User: How does a nanobody grip a helical surface where long, charged side chains sit among small alanines and a methionine? The target is a winged helix-turn-helix transcriptional regulator from Elioraea.

Target sequence: MDVSTLDAQAEAAAALLKSLANPVRLKILCALVEGERSVGALAERAGVRETVVSQHLMRLRAEGLVKNRRVATTVYYAITEGPALGVLEALHEAFCRPEQAPRR

Starting nanobody: EVQLVESGGGQVETGGSLRLSCQASGSIDGIHLVAWFRQRPGKEREFVATIFIRSGRATYGSSVKGRFTISRDNAKSTVYLQMNSLKPEDTAVYYCYATTSYGTSWGQGTQVTVSS

Co-folded model of the target and the binder:
Amino acid sequence: MDVSTLDAQAEAAAALLKSLANPVRLKILCALVEGERSVGALAERAGVRETVVSQHLMRLRAEGLVKNRRVATTVYYAITEGPALGVLEALHEAFCRPEQAPRR
Amino acid sequence: EVQLVESGGGQVETGGSLRLSCQASGSIDGIHLVAWFRQRPGKEREFVATIFIRSGRATYGSSVKGRFTISRDNAKSTVYLQMNSLKPEDTAVYYCYATTSYGTSWGQGTQVTVSS
Repeated sequence: MDVSTLDAQAEAAAALLKSLANPVRLKILCALVEGERSVGALAERAGVRETVVSQHLMRLRAEGLVKNRRVATTVYYAITEGPALGVLEALHEAFCRPEQAPRR
Repeated sequence: EVQLVESGGGQVETGGSLRLSCQASGSIDGIHLVAWFRQRPGKEREFVATIFIRSGRATYGSSVKGRFTISRDNAKSTVYLQMNSLKPEDTAVYYCYATTSYGTSWGQGTQVTVSS
């Protein structure tokens, strides 16, 4: 692997981690690791208004971390298949299951 | 500190083509990706396309795949959206969007109108 390729991969990984460095986006992503959800369901789970969820979803969509599909009048989001999914699953396992919430 | 300026919008007949440009200025070395979103009348903004700046990888929304192409000219700090086989449903304000090491930026938008 040449140096320019390693640099590009490191920058992509850092960008992913920066996108995850937001509590609302983490709550959205944790919910989506468990399965596909509507914007309304994500808003309820994250404890914020739908407009806030939509703003975060636009960022995640542009970054390729989520995708959407329409069923009648409802739009559903899911995590995109790809190399980032393993990172998101690890975060979900460690921090997002109610029975496994971090102890101090 | 990244500014984005869109251009190339206008009116075109169904089946026609347009090429949008998004020129970035300011601290552009930290841009990770550039994307296009659009807002159709009475609708929320929707994803159109992304190009990742370092790899050149591109992704597309399902409604535009096969008709639109996103590309970059690094020397001009410009990203293009080539829009072919345009339909009335493509009528929207098109917004350029970028992510950087420090946050996100939006352009002001450019109107595209596709007449029947």

Reply: It has to cover the nonpolar patches while accommodating the charges beside them. All structures and binding effects here are computed, not measured. Numbering runs sequentially along each chain, rather than by an antibody scheme.

Initially, the binder's Leu33, Phe37, Arg45, Phe47, Thr50, Phe52, Tyr97, Thr104 and Trp106 meet the target's Met58, Arg59, Arg61, Ala62 and Glu63, while binder Arg54 pairs with target Glu11. Each step edits the binder and is compared with the parent sequence, the best so far.

User: What does Leu33Ala/Tyr97Ser/Thr99Phe do?

Reply: Predicted binding is greatly reduced. In the parent sequence, CDR1's Leu33 rests on target Ala62 and Glu63, CDR3's Tyr97 covers Arg59 and Ala62, and Thr99 grazes Glu63. The variant has no reliable pose. Shrinking two packing residues may leave gaps, though the edits cannot be separated.

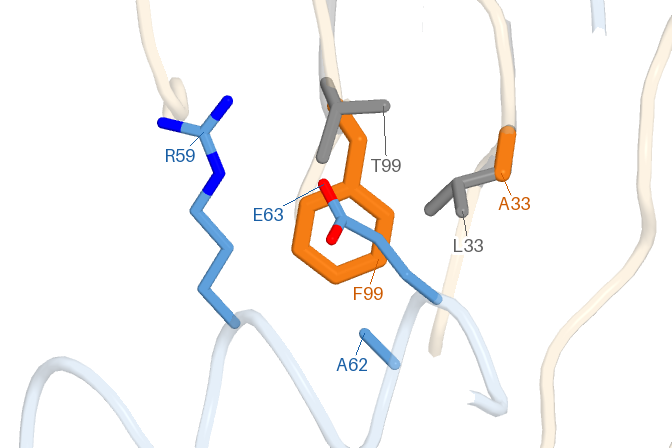
Thr99Phe and Leu33Ala overlaid on the earlier pose near Arg59, Ala62 and Glu63, with old side chains gray, new ones orange and target residues blue. In every panel, a dashed line is a polar contact in that particular model; only those that persist from model to model count as bonds in the text.

User: And Phe52Ala/Arg54Asp/Ser101Met?

Reply: It underperforms in silico, and its placement is uncertain. In CDR2, Phe52 loses the ring that lies against target Glu63, and Arg54's salt bridge to Glu11 gives way to possible repulsion between acids. CDR3's Ser101 only brushes target Lys18 beforehand.

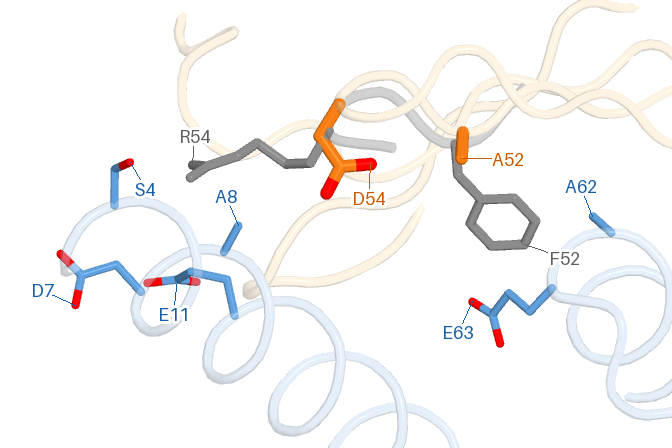
Arg54Asp and Phe52Ala near target Glu11, Ala62 and Glu63.

User: How does Leu33Ile/Thr50Ser/Tyr97Lys fare?

Reply: It is far less likely to bind, by the model, and finds no dependable pose. All three positions normally meet target Ala62, with CDR2's Thr50 hydrogen-bonding to its backbone. Serine keeps a hydroxyl, but isoleucine branches differently, and lysine may bring positive charge near target Arg59.

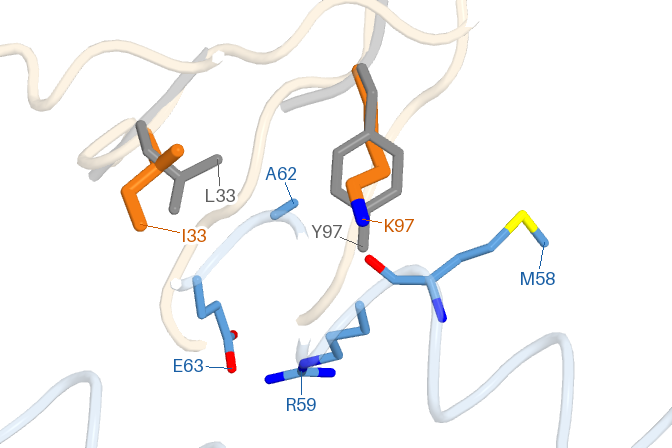
Leu33Ile and Tyr97Lys overlaid on the earlier pose near Met58, Arg59, Ala62 and Glu63.

User: What about Arg57Phe?

Reply: Predicted binding is reduced. This CDR2 arginine has no lasting contact with the target, and the variant cannot be placed reliably, so the contacts do not explain the loss.

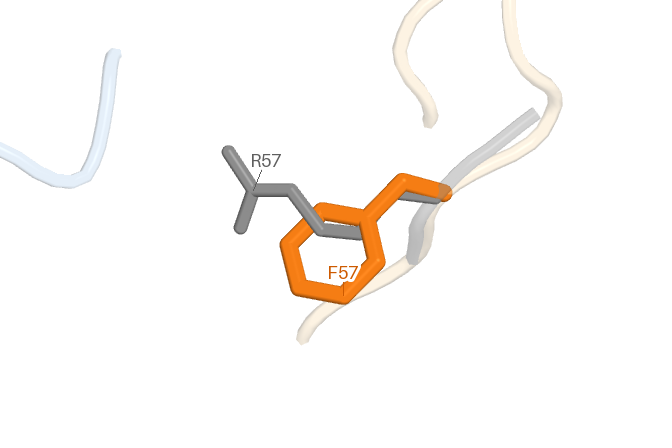
Arg57Phe overlaid on the earlier pose, with no target residue close enough to draw.

User: What happens with Leu33Asn/Tyr97Lys/Ser101Tyr?

Reply: The variant underperforms badly in silico, with no clear pose. Polar and charged groups replace the side chains covering target Ala62, a plausible cost. Tyrosine also adds bulk near target Lys18, with an unknown effect.

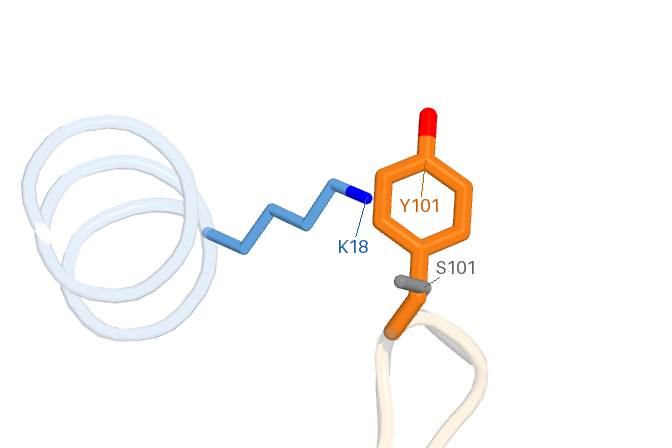
Ser101Tyr overlaid on the earlier pose beside Lys18.

User: And Thr50Phe?

Reply: Predicted binding is sharply reduced, and no trustworthy pose emerges. Phenylalanine cannot make threonine's hydrogen bond to the target's Ala62 backbone, and its ring is probably too large for so close an approach.

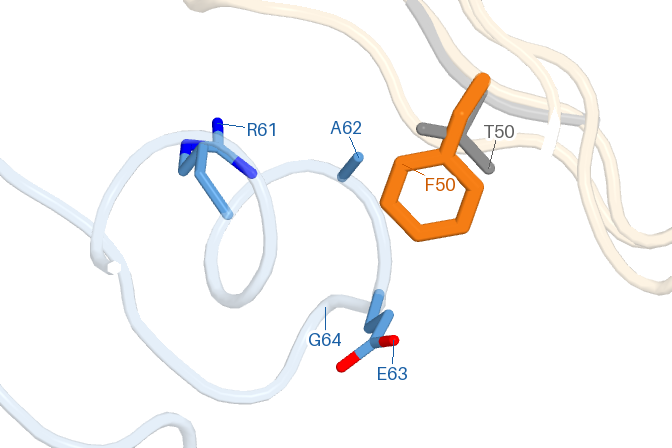
Thr50Phe overlaid on the earlier pose near Arg61, Ala62, Glu63 and Gly64.

User: What comes of Leu33Asp?

Reply: By the model, it is less likely to bind, and its position is unresolved. A carboxylate probably makes a poor substitute for leucine against the target's nonpolar Ala62 and acidic Glu63.

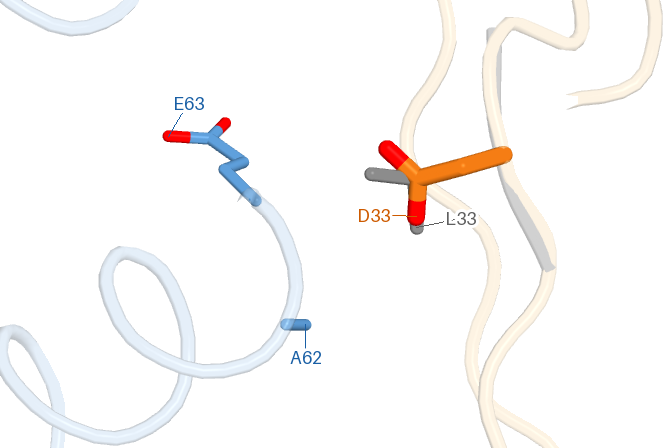
Leu33Asp overlaid on the earlier pose beside Ala62 and Glu63.

User: How about Phe52Thr?

Reply: Predicted binding is essentially unchanged. The ring's contact with target Glu63 disappears and threonine makes no steady replacement, suggesting that this packing contributes little. The parent sequence keeps Phe52.

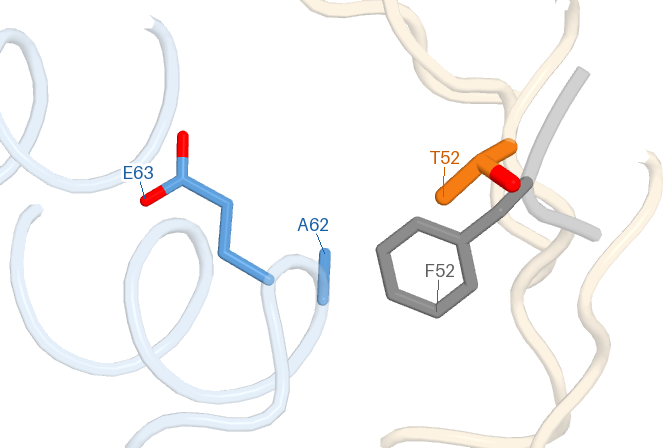
Phe52Thr near target Ala62 and Glu63.

User: What does His32Gln do?

Reply: It outperforms in silico and joins the parent sequence. This CDR1 histidine makes no consistent target contact, whereas glutamine just reaches target Lys18. A flexible, neutral amide may suit a lysine neighbor, though so light a touch is a thin explanation.

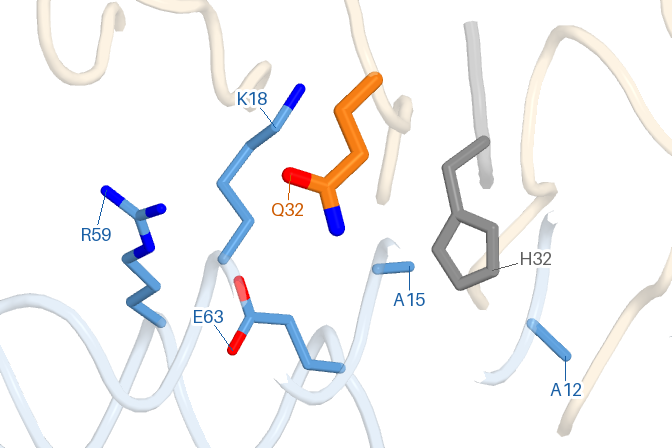
His32Gln near target Ala15, Lys18 and Glu63.

User: And Ile53Lys/Arg54Ser/Arg57Phe?

Reply: Predicted binding is improved, and all three CDR2 edits carry forward. Arg54's packing and salt bridge with target Glu11 give way to a backbone hydrogen bond from Ser54. Positions 53 and 57 previously lack steady contacts; now Lys53 grazes Glu11 and Phe57 rests on Ala8. Binder Ser55 also meets target Asp7. Since Arg57Phe alone underperforms earlier, its value may depend on the surrounding edits.

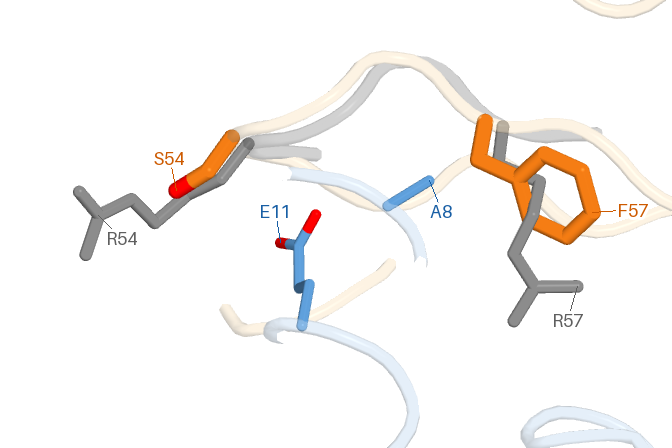
Arg54Ser and Arg57Phe with target Ala8 and Glu11.

User: What about Leu33Thr?

Reply: The model makes it much less likely to bind and cannot settle on a pose. Threonine is shorter and more polar than leucine, so, like aspartate, it probably covers target Ala62 and Glu63 poorly.

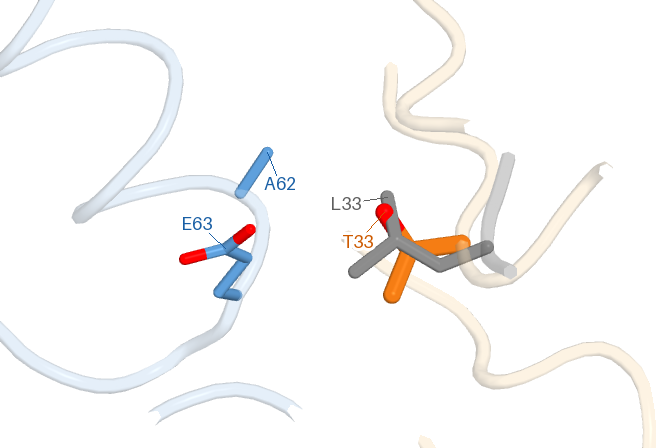
Leu33Thr beside target Ala62 and Glu63.

User: How does Ser54Tyr/Tyr97Glu/Thr99Glu do?

Reply: It underperforms heavily in silico, without a reliable pose. Glutamates might seem suited to target Arg59, which Thr99 now brushes, but they remove Tyr97's broad packing surface and add acid near target Glu63. Tyrosine at 54 could also disturb the backbone bond to Glu11.

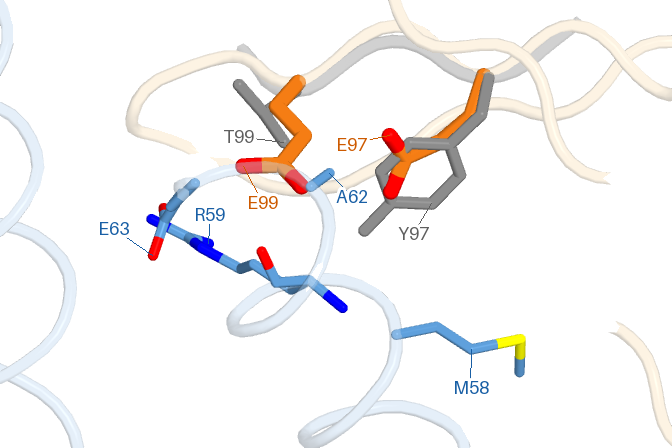
Tyr97Glu and Thr99Glu overlaid on the earlier pose near Met58, Arg59, Ala62 and Glu63.

User: And Thr99Val/Tyr102Asp/Thr104Val?

Reply: This variant is more likely to bind, by the model, and becomes the parent sequence. In CDR3, Val99 packs against target Arg59, which threonine only skims. Swapping a hydroxyl for a methyl may suit arginine's hydrocarbon stem, though no edit is tested alone. Position 104 still touches Arg59 lightly, 102 still lacks a steady contact, and binder Ser55 loses touch with Asp7.

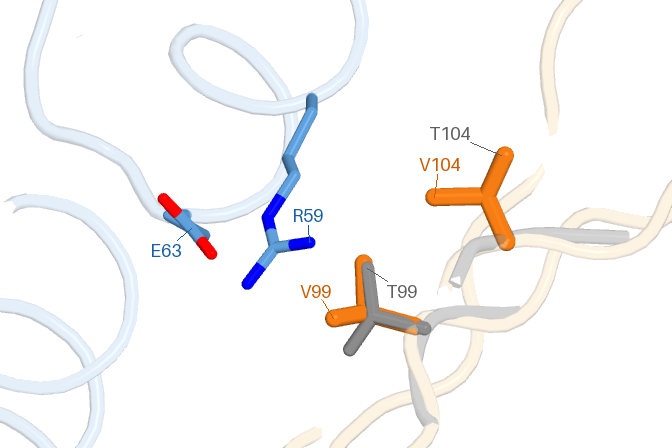
Thr99Val and Thr104Val near target Arg59 and Glu63.

User: What happens with Phe52His/Ser54Lys/Phe57Tyr?

Reply: Predicted binding is reduced. Phe52, by now against target Glu11, and Phe57, against Ala8, both lose their contacts as more polar rings. Lys54 merely grazes Glu11 in place of serine's backbone bond. Binder Ser55 leaves Ala8, while framework Arg45 gains contact with target Met58. CDR2 appears to loosen as a whole.

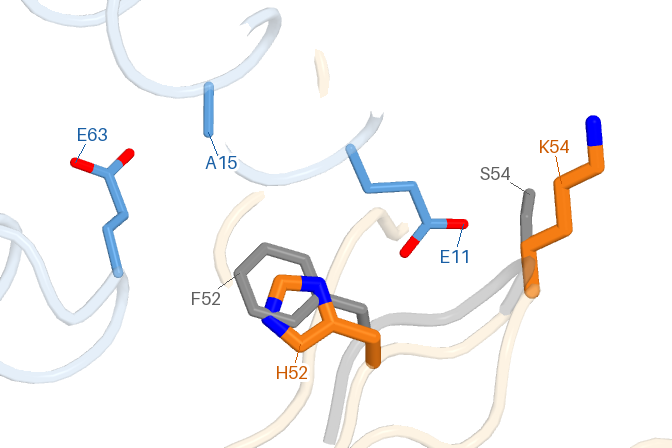
Phe52His and Ser54Lys near target Glu11, Ala15 and Glu63.

User: What about Ser54Arg?

Reply: It underperforms in silico. The backbone hydrogen bond to target Glu11 persists, but the earlier salt bridge does not return. Serine is favored in this setting, perhaps because a long, charged side chain is costly without a partner; the contacts alone do not settle it.

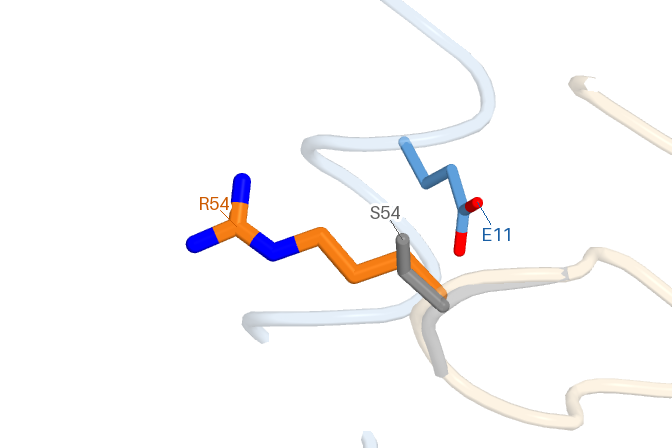
Ser54Arg beside target Glu11.

User: And Thr50Tyr/Lys53Leu/Ser55Lys?

Reply: Predicted binding is greatly reduced, leaving no credible pose. In the parent sequence, Thr50 packs and hydrogen-bonds at target Ala62, Lys53 brushes Glu11, and Ser55 sits on Ala8 while bonding to Glu11 through backbone and side chain. Larger residues at 50 and 55 probably crowd these sites, consistent with Thr50Phe.

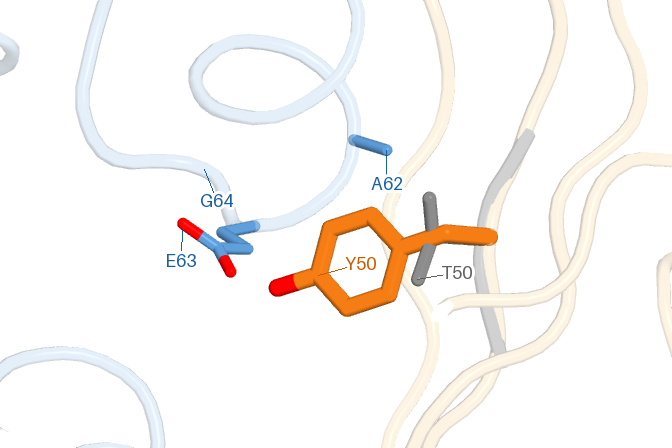
Thr50Tyr overlaid on the earlier pose near Ala62, Glu63 and Gly64.

User: What does Phe57Pro do?

Reply: By the model, binding becomes far less likely, and the placement is unreliable. Proline removes the aromatic ring lying on target Ala8 and restricts the backbone, which may distort CDR2.

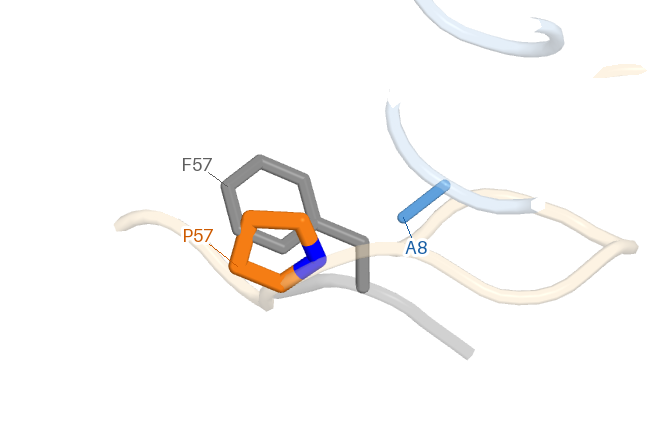
Phe57Pro overlaid on the earlier pose beside Ala8.

User: How does Thr50Val/Ser54Asn/Ser55Arg fare?

Reply: It underperforms by a wide margin in silico and has no dependable pose. Valine matches Thr50's shape but lacks the hydroxyl for bonding to target Ala62. Asparagine and arginine may crowd the serines' positions by target Ala8 and Glu11. Any of these could contribute.

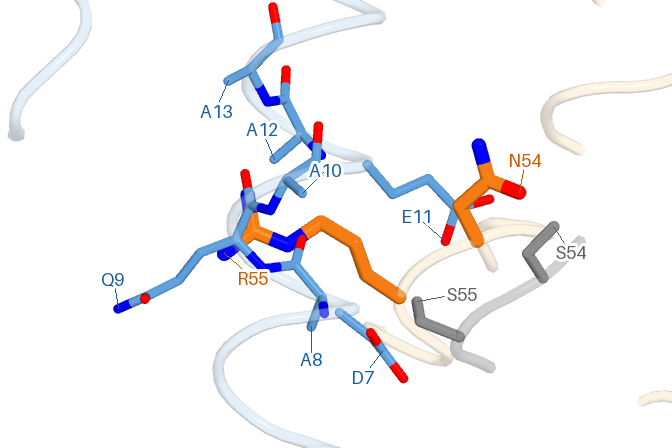
Ser55Arg and Ser54Asn overlaid on the earlier pose near Asp7, Ala8 and Glu11.

User: Which design is best overall?

Reply: The one carrying His32Gln/Ile53Lys/Arg54Ser/Arg57Phe/Thr99Val/Tyr102Asp/Thr104Val. Its predicted binding is greatly improved over the start, and its modelled interface is confident.

Final sequence: EVQLVESGGGQVETGGSLRLSCQASGSIDGIQLVAWFRQRPGKEREFVATIFKSSGFATYGSSVKGRFTISRDNAKSTVYLQMNSLKPEDTAVYYCYAVTSDGVSWGQGTQVTVSS

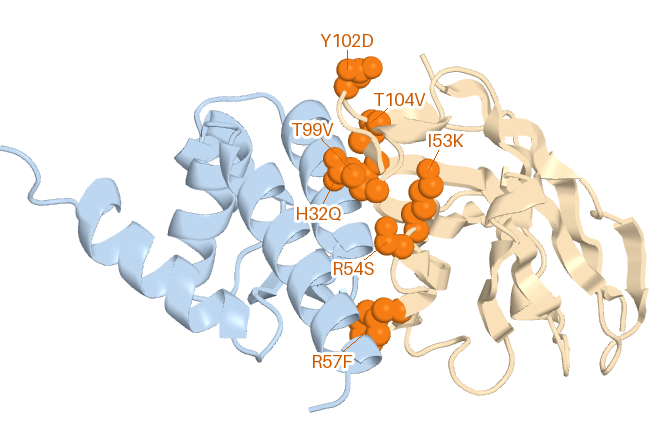
The whole final complex, with the target pale blue, the binder pale orange and side chains that differ from the start as orange spheres.

User: So what does this target want from a binder?

Reply: The predictions favor close packing around the target's Met58, Arg59, Arg61, Ala62 and Glu63. That means leucine at binder position 33 and a small hydroxyl-bearing threonine at 50 for the Ala62 backbone. Tyr97 packs here and, in the final design, hydrogen-bonds to Arg59's backbone, with nonpolar Val99 alongside. Framework Phe37, Phe47 and Trp106 complete the patch, though no edit tests them.

At target Ala8 and Glu11, the predictions favor small, hydrogen-bonding serines at binder positions 54 and 55, with Phe57 covering Ala8 in that context. Gln32 is favored near target Lys18, while position 52 tolerates threonine in the starting design.

They disfavor shorter, polar residues at 33, rings at 50 and proline at 57. Replacing Tyr97 or enlarging Ser55 also fares poorly, though only combined edits test these. Opposite charge alone appears insufficient: arginine at 54 underperforms serine even beside the target's Glu11.